Minibinder variants against a bacterial nucleotidyltransferase domain protein

The target was a polymerase beta nucleotidyltransferase domain-containing protein from bacteria.

Target sequence: MPKREIAELDLSPRHLAVLRQLLAQYAPQAQVWVYGSRVTGGAHEGSDLDIVLRNPANLNQAIAVWCDLQEALRESDLPMLIDLHDWARLPPEFQRNIERAYVELQPGDEA

Starting minibinder sequence: GLTEKEKKEKLRLIKIWFKEVAKKLKERISKDPNNEKARKYLYYAEHYFNEGLANVETDDDINQLYLIFKKYHRVFMSE

The two are predicted to dock like this:
């Protein structure tokens, strides 16, 4: 149950489509997980959207496209605060909490 | 990449924005100890400021911290 299905993500289909398009365009090689209240419950329309980028080839290596993606998300039609993090830069406590419940939006490339 | 002048200015702003954001978030927590959003973002701000600055190796590290604190400052100082 740590990995939950996309259907369990509390995000409108329209916003999900915009998000997935931007992820594929700006960070196609990154593994992308959503976590937080939109996955575990208790979210509302104004809730933050918590996203972490992971490098599947090396989880300790930061994702070089983080800044480009952050700016693309800021300029998008997505109305909520998007809290974008890089897995390699998060403290281990946060990594363990994310691993307990997440939705994978994009598998990334291990090559 | 960043010139030395640009690096110094970005680092200066990161420090200013961190101090202002942390103060604002601590005030919100003082008024409402159950403000989970304020607690989460204060933890992120302190983590990135303390650990992120300590581990800067590249211009991209500086640029990421700059964008994080610029966003936090815009969000939490503007209401």
């Amino acid at each position: 149950m740590p990995k939950r299905e996309i259907a369990e993500l509390d995000l409108s289909p329209r916003h999900l489509a915009v998000l997935r398009q931007l992820l594929a365009q700006y960070a196609p090689q990154a593994q992308v997980w959503v976590y937080g209240s939109r996955v575990t419950g208790g979210a509302h329309e104004g809730s933050d959207l918590d996203i972490v980028l992971r490098n599947p080839a090396n989880l300790n290596q930061a994702i070089a496209v983080w800044c480009d993606l952050q700016e693309a998300l800021r300029e998008s039609d997505l109305p909520m605060l998007i809290d974008l993090h890089d897995w390699a830069r998060l403290p281990p406590e946060f990594q363990r909490n994310i691993e307990r419940a997440y939705v994978e939006l994009q598998p990334g490339d291990e090559a | 990449g960043l010139t030395e002048k640009e690096k110094k200015e970005k680092l200066r702003l990161i420090k200013i924005w961190f101090k202002e954001v942390a103060k604002k978030l601590k005030e919100r927590i003082s008024k409402d100890p159950n403000n989970e959003k304020a607690r989460k973002y204060l933890y992120y701000a302190e983590h990135y400021f303390n650990e992120g600055l300590a581990n800067v190796e590249t211009d991209d590290d500086i640029n990421q911290l700059y964008l994080i604190f610029k966003k936090y400052h815009r969000v939490f100082m503007s209401e």

All structures were computed rather than measured, so every effect on binding below is a prediction.

The first step changed binder tyrosine 41 to tryptophan and glutamine 64 to leucine. The variant was set against the starting sequence, and its predicted binding was far inferior. Tyr41, in the second helix, had hydrogen bonded to target Asp48 and rested against Asp48, Leu81 and Asp83. Gln64, in the third helix, had lain against target Trp66 and Arg89 and hydrogen bonded to the latter. The variant could not be placed reliably on the target, so its contacts were unknown, and neither change could be blamed alone.

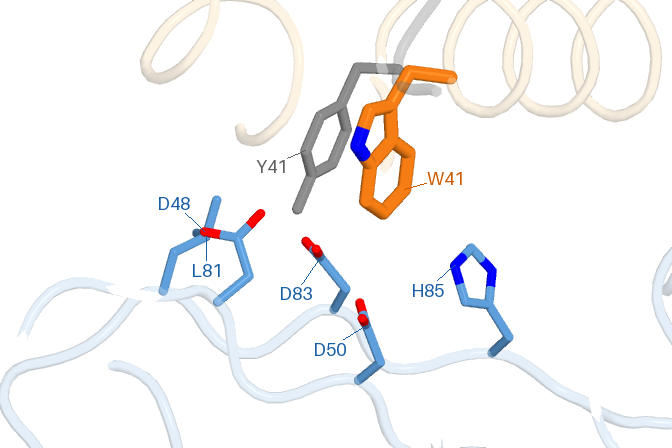
Tyrosine 41 to tryptophan, with the old side chain in gray, the new one in orange, and target Asp48, Asp50, Leu81, Asp83 and His85 in blue. Dashes in these pictures mark polar contacts in a single prediction; the discussion ignores those that don't recur across predictions.

The glutamine 64 to histidine variant, set against the starting sequence, was predicted to be a far stronger binder. His64 stayed against target Trp66 and Arg89 but lacked the glutamine's hydrogen bond. A flat ring may suit the flat indole and guanidinium groups there better than a flexible amide does. This variant became the parent sequence, the base for further changes.

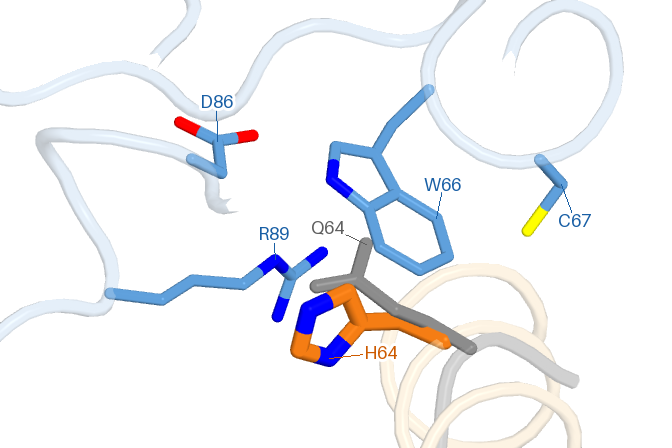
Glutamine 64 to histidine, with target Trp66, Cys67, Asp86 and Arg89.

Changing tyrosine 41 to arginine together with aspartate 61 to tyrosine seemed to hurt predicted binding badly. The pair removed both the ring that lay against target Asp48, Leu81 and Asp83 and the third-helix carboxylate that formed a salt bridge with target Arg89. No trustworthy arrangement of the complex emerged, and either loss could have been responsible. Both changes were dropped.

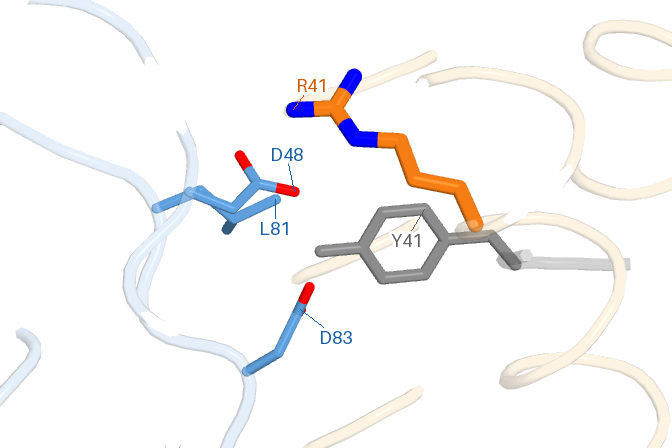
Tyrosine 41 to arginine, with target Asp48, Leu81 and Asp83.

With lysine 37 to histidine, in the second helix, modelled binding was essentially unaffected. The lysine's salt bridge with target Asp48 gave way to a hydrogen bond from histidine to the same residue, suggesting that a polar partner could serve here without a full positive charge. The parent sequence kept its lysine.

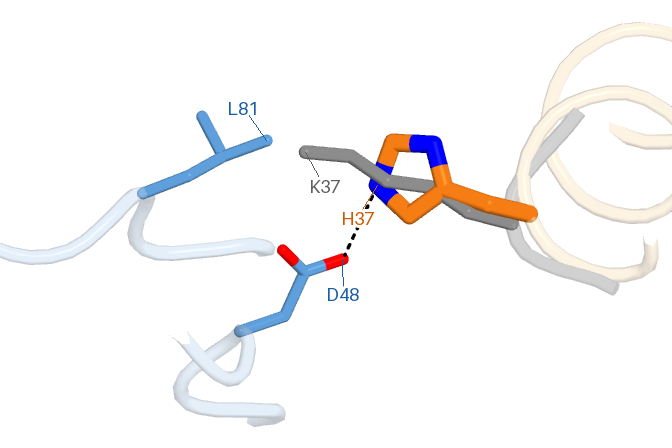
Lysine 37 to histidine, with target Asp48 and Leu81.

Versus the parent sequence, tyrosine 72 to serine was predicted to bind far worse. Tyr72, in the third helix, had only grazed target Asp83 and His85, and serine made no lasting contact. Elsewhere, binder Lys40 lost its salt bridges with target Asp48 and Asp83, and binder Tyr41 no longer rested against Asp48. The large ring may therefore have helped hold these second-helix residues in position. The change was not kept.

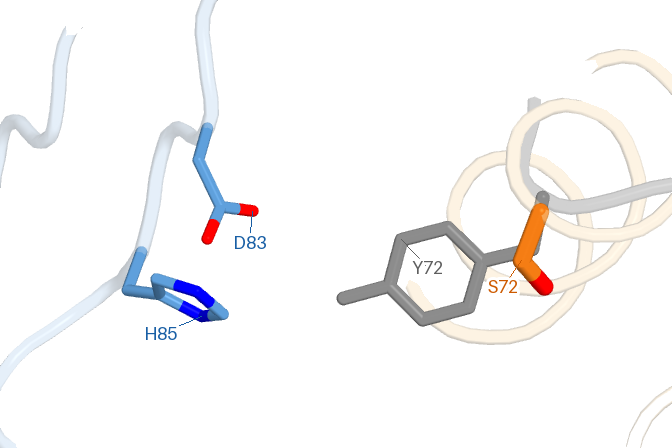
Tyrosine 72 to serine, with target Asp83 and His85.

The next step took tyrosine 43 to alanine, which seemed to help predicted binding greatly. From the second helix, Tyr43 had leaned on target Pro91 and Phe94 and hydrogen bonded to Glu93, whereas alanine just brushed Phe94. Target Asp83 also changed partners, losing its salt bridge with binder Lys40 while gaining one with Lys71 and a hydrogen bond from Tyr72. Removing the bulky ring may have let the helices settle more favorably on the target. This variant became the parent sequence.

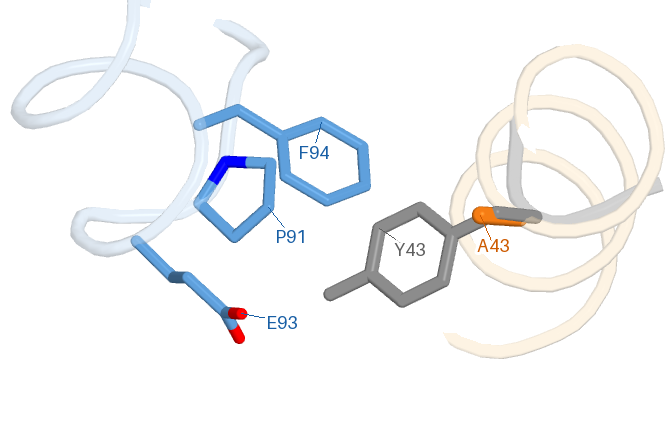
Tyrosine 43 to alanine, with target Pro91, Glu93 and Phe94.

The serine 30 to lysine variant was compared with the parent sequence, and its computed binding was indistinguishable. Neither side chain engaged the target from this first-helix position, so the added charge apparently found no partner. Serine stayed.

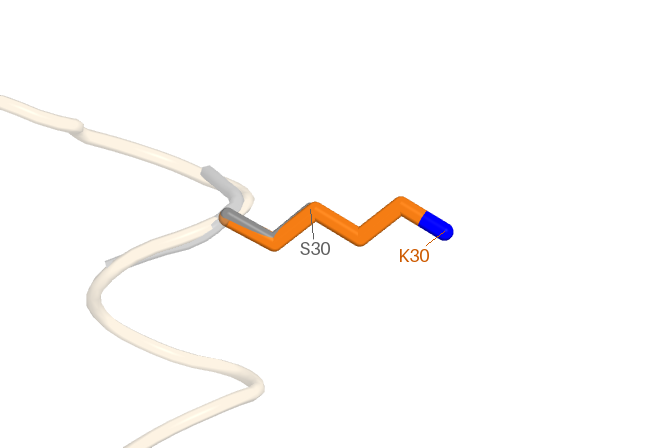
Serine 30 to lysine, with no target residue close enough to be drawn.

The glycine 1 to methionine variant, set against the parent sequence, was an equivalent binder in the prediction. The binder's amino terminus had no persistent contact with the target in either form, and the change was not carried forward.

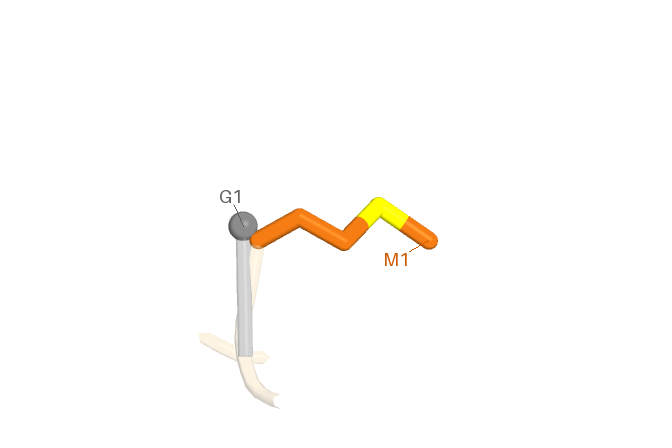
Glycine 1 to methionine, with no target residue near enough to show.

Changing tyrosine 48 to valine, in the second helix, seemed to hurt modelled binding severely. Tyr48 had both pressed against target His85 and hydrogen bonded to it, and the short valine did neither. Binder Tyr44 switched its hydrogen bond from target Tyr35 to His85, binder Tyr41 lost touch with target Leu81, and binder His47 lost its bond to the backbone of target Arg89. The tyrosine's reach and hydroxyl probably helped align this whole helix, and it was retained.

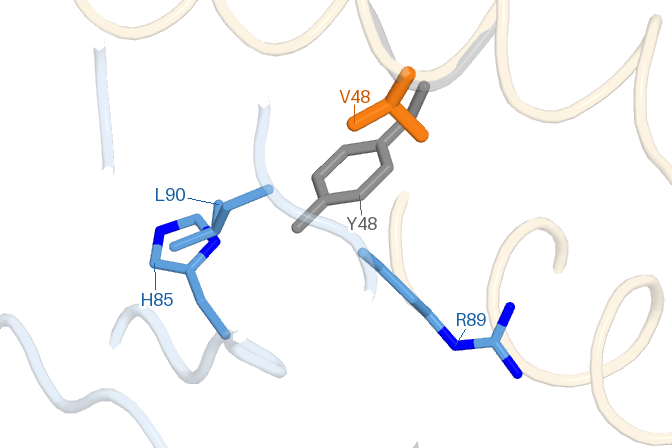
Tyrosine 48 to valine, with target His85, Arg89 and Leu90.

As for glutamate 57 to lysine, predicted binding was about the same. This binder loop position made no regular contact with the target before or after, which probably explains why reversing its charge mattered so little. The parent sequence stood.

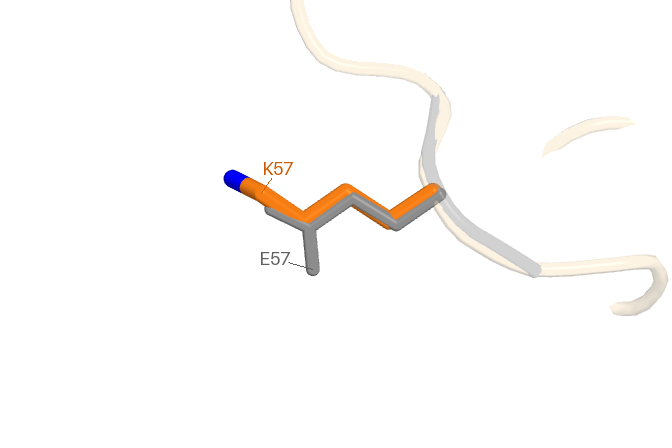
Glutamate 57 to lysine, with no target residue within drawing range.

Versus the parent sequence, a variant combining aspartate 32 to asparagine with valine 56 to isoleucine was expected to bind equally well. Both were conservative changes in binder loops, where neither the old nor the new residues held on to the target. Neither was kept.

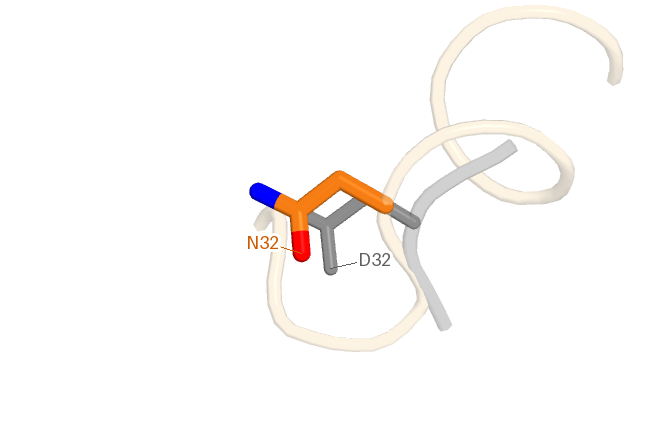
Aspartate 32 to asparagine, with no target residue close enough to appear.

Next came tyrosine 41 to proline, which seemed to hurt predicted binding. Proline made none of the tyrosine's contacts with target Asp48, Leu81 and Asp83. Binder Lys37 and Lys40 also lost their salt bridges with target Asp48, and binder Lys71 lost a hydrogen bond to target Gln70. Proline lacks both an aromatic ring and the backbone amide hydrogen that a helix uses, so local distortion may have added to the direct loss. Tyr41 remained.

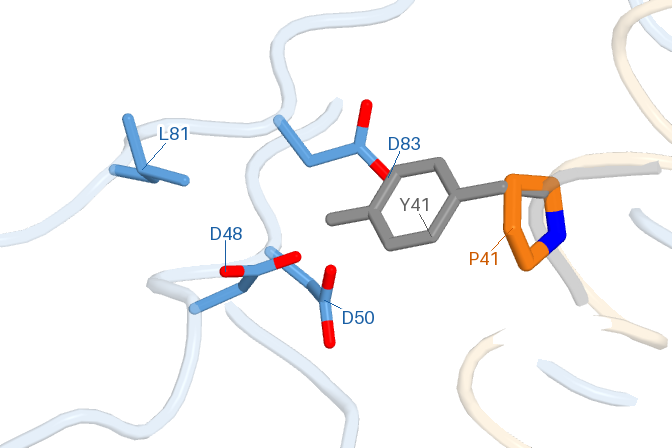
Tyrosine 41 to proline, with target Asp48, Asp50, Leu81 and Asp83.

The histidine 47 to leucine variant was set against the parent sequence, and its modelled binding was far inferior. His47, in the second helix, had hydrogen bonded to the backbone of target Arg89 and rested on Pro91, while leucine lay against Pro91 and Phe94 without that bond. Binder Tyr48 and Glu51 gained contact with target Leu90 and Pro91, respectively, but binder Tyr44 lost its hydrogen bond to target Tyr35 and its packing against His85 and Leu90. The nonpolar side chain may have shifted the interface at the expense of Tyr44. The change was dropped.

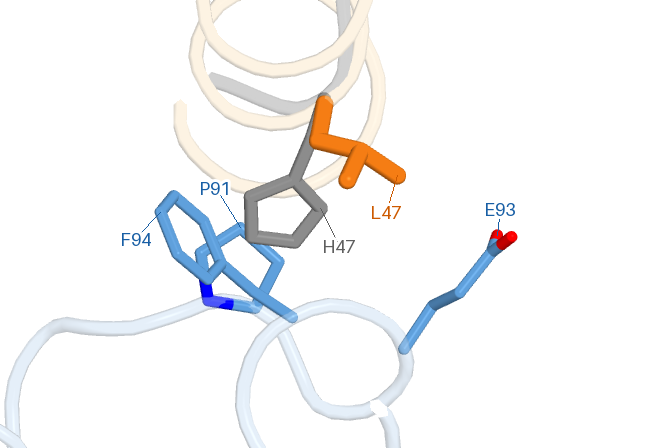
Histidine 47 to leucine, with the old binder laid onto the new pose beside target Pro91, Glu93 and Phe94.

A variant with lysine 37 to arginine and phenylalanine 49 to glycine, set against the parent sequence, was predicted to be a stronger binder. Arg37 preserved the salt bridge with target Asp48, while position 49, also in the second helix, had no sustained target contact in either form. Binder His47 gained contact with target Phe94, and binder Lys71 lost its salt bridge with target Asp83. Arginine may have paired better with the carboxylate, or removing the phenyl ring may have adjusted the binder's own packing, but neither change was tested alone. Both entered the parent sequence.

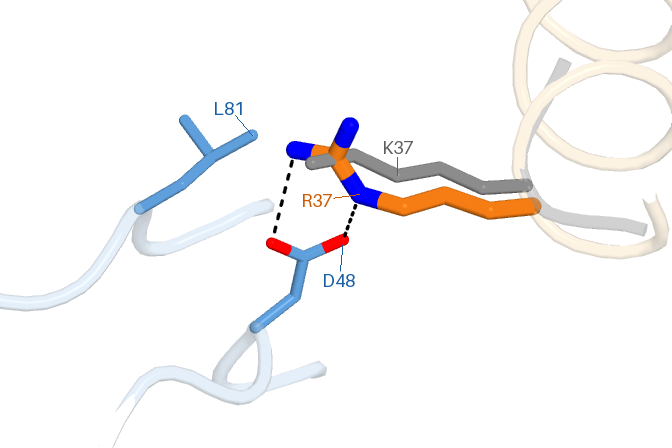
Lysine 37 to arginine, with target Asp48 and Leu81.

Changing glycine 1 to methionine along with asparagine 34 to lysine seemed to do nothing to computed binding. Both positions lay in binder loops and formed no stable contact with the target before or after. The parent sequence was left as it was.

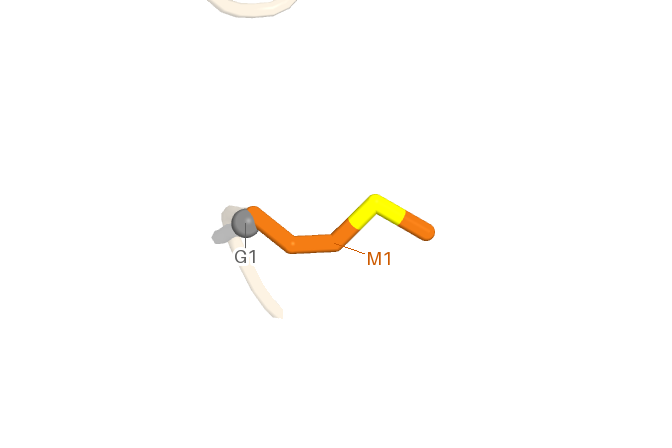
Glycine 1 to methionine, with no target residue close enough to be drawn.

In the case of histidine 47 to aspartate, predicted binding was essentially unaffected. Aspartate still lay against target Pro91 and Phe94 but lacked the hydrogen bond to the Arg89 backbone. That bond thus appeared dispensable, and its loss alone was unlikely to explain the leucine result. Polarity or shape may have mattered more, although the two changes were made in different parent sequences. His47 was retained.

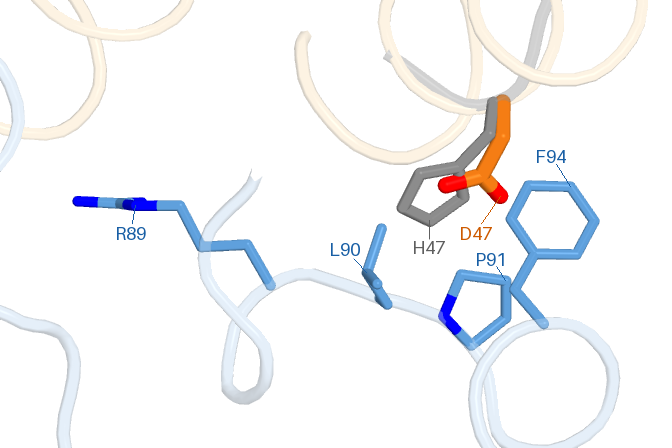
Histidine 47 to aspartate, with target Arg89, Leu90, Pro91 and Phe94.

The best design overall carried lysine 37 to arginine, tyrosine 43 to alanine, phenylalanine 49 to glycine and glutamine 64 to histidine. It was predicted to bind far better than the starting sequence, and its interface was modelled with confidence.

Final sequence: GLTEKEKKEKLRLIKIWFKEVAKKLKERISKDPNNERARKYLAYAEHYGNEGLANVETDDDINHLYLIFKKYHRVFMSE

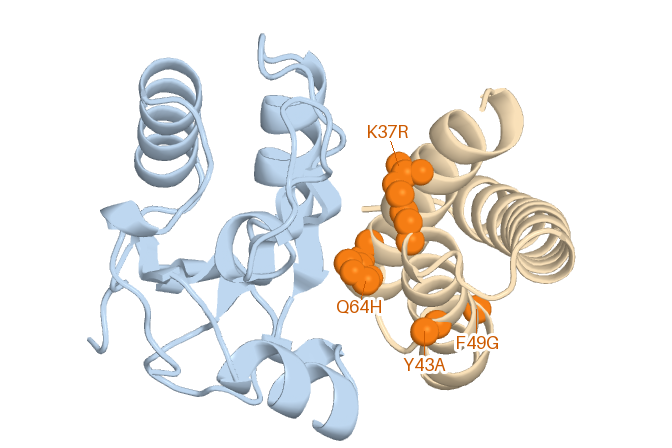
The whole final complex, with the target in pale blue, the binder in pale orange and the side chains that differ from the start as orange spheres.

Taken together, the predictions favored a binder that met this target with its second and third helices. On the second helix, basic side chains faced an acidic patch, with Arg37 pairing with target Asp48 and Lys40 with target Asp48 and Asp50, although histidine was tolerated at 37. Tyrosines supplied both packing and hydrogen bonds, binder Tyr41 bonding to target Asp48, Tyr44 to target Tyr35, and Tyr48 to target His85. Beside target Pro91 and Phe94, the models preferred a small residue at binder position 43 and a polar one, histidine or aspartate, at 47.

On the third helix, the predictions favored histidine at 64, against target Trp66 and Arg89, and tyrosine at 72, which hydrogen bonded to target Asp83 in the final design. Other contacts were never tested singly: binder Asp61 paired with target Arg89, binder Leu67 and Ile68 covered target Trp66, and binder Lys71 and Val75 lay against target Leu81. Binder Arg74 remained near the like charge of the target's own Arg74, with unknown effect.

Changes in the binder's loops and first helix offered no predicted gain. The models argued against shrinking Tyr48 or Tyr72, placing leucine at 47, and replacing Tyr41, although only proline was tried there on its own.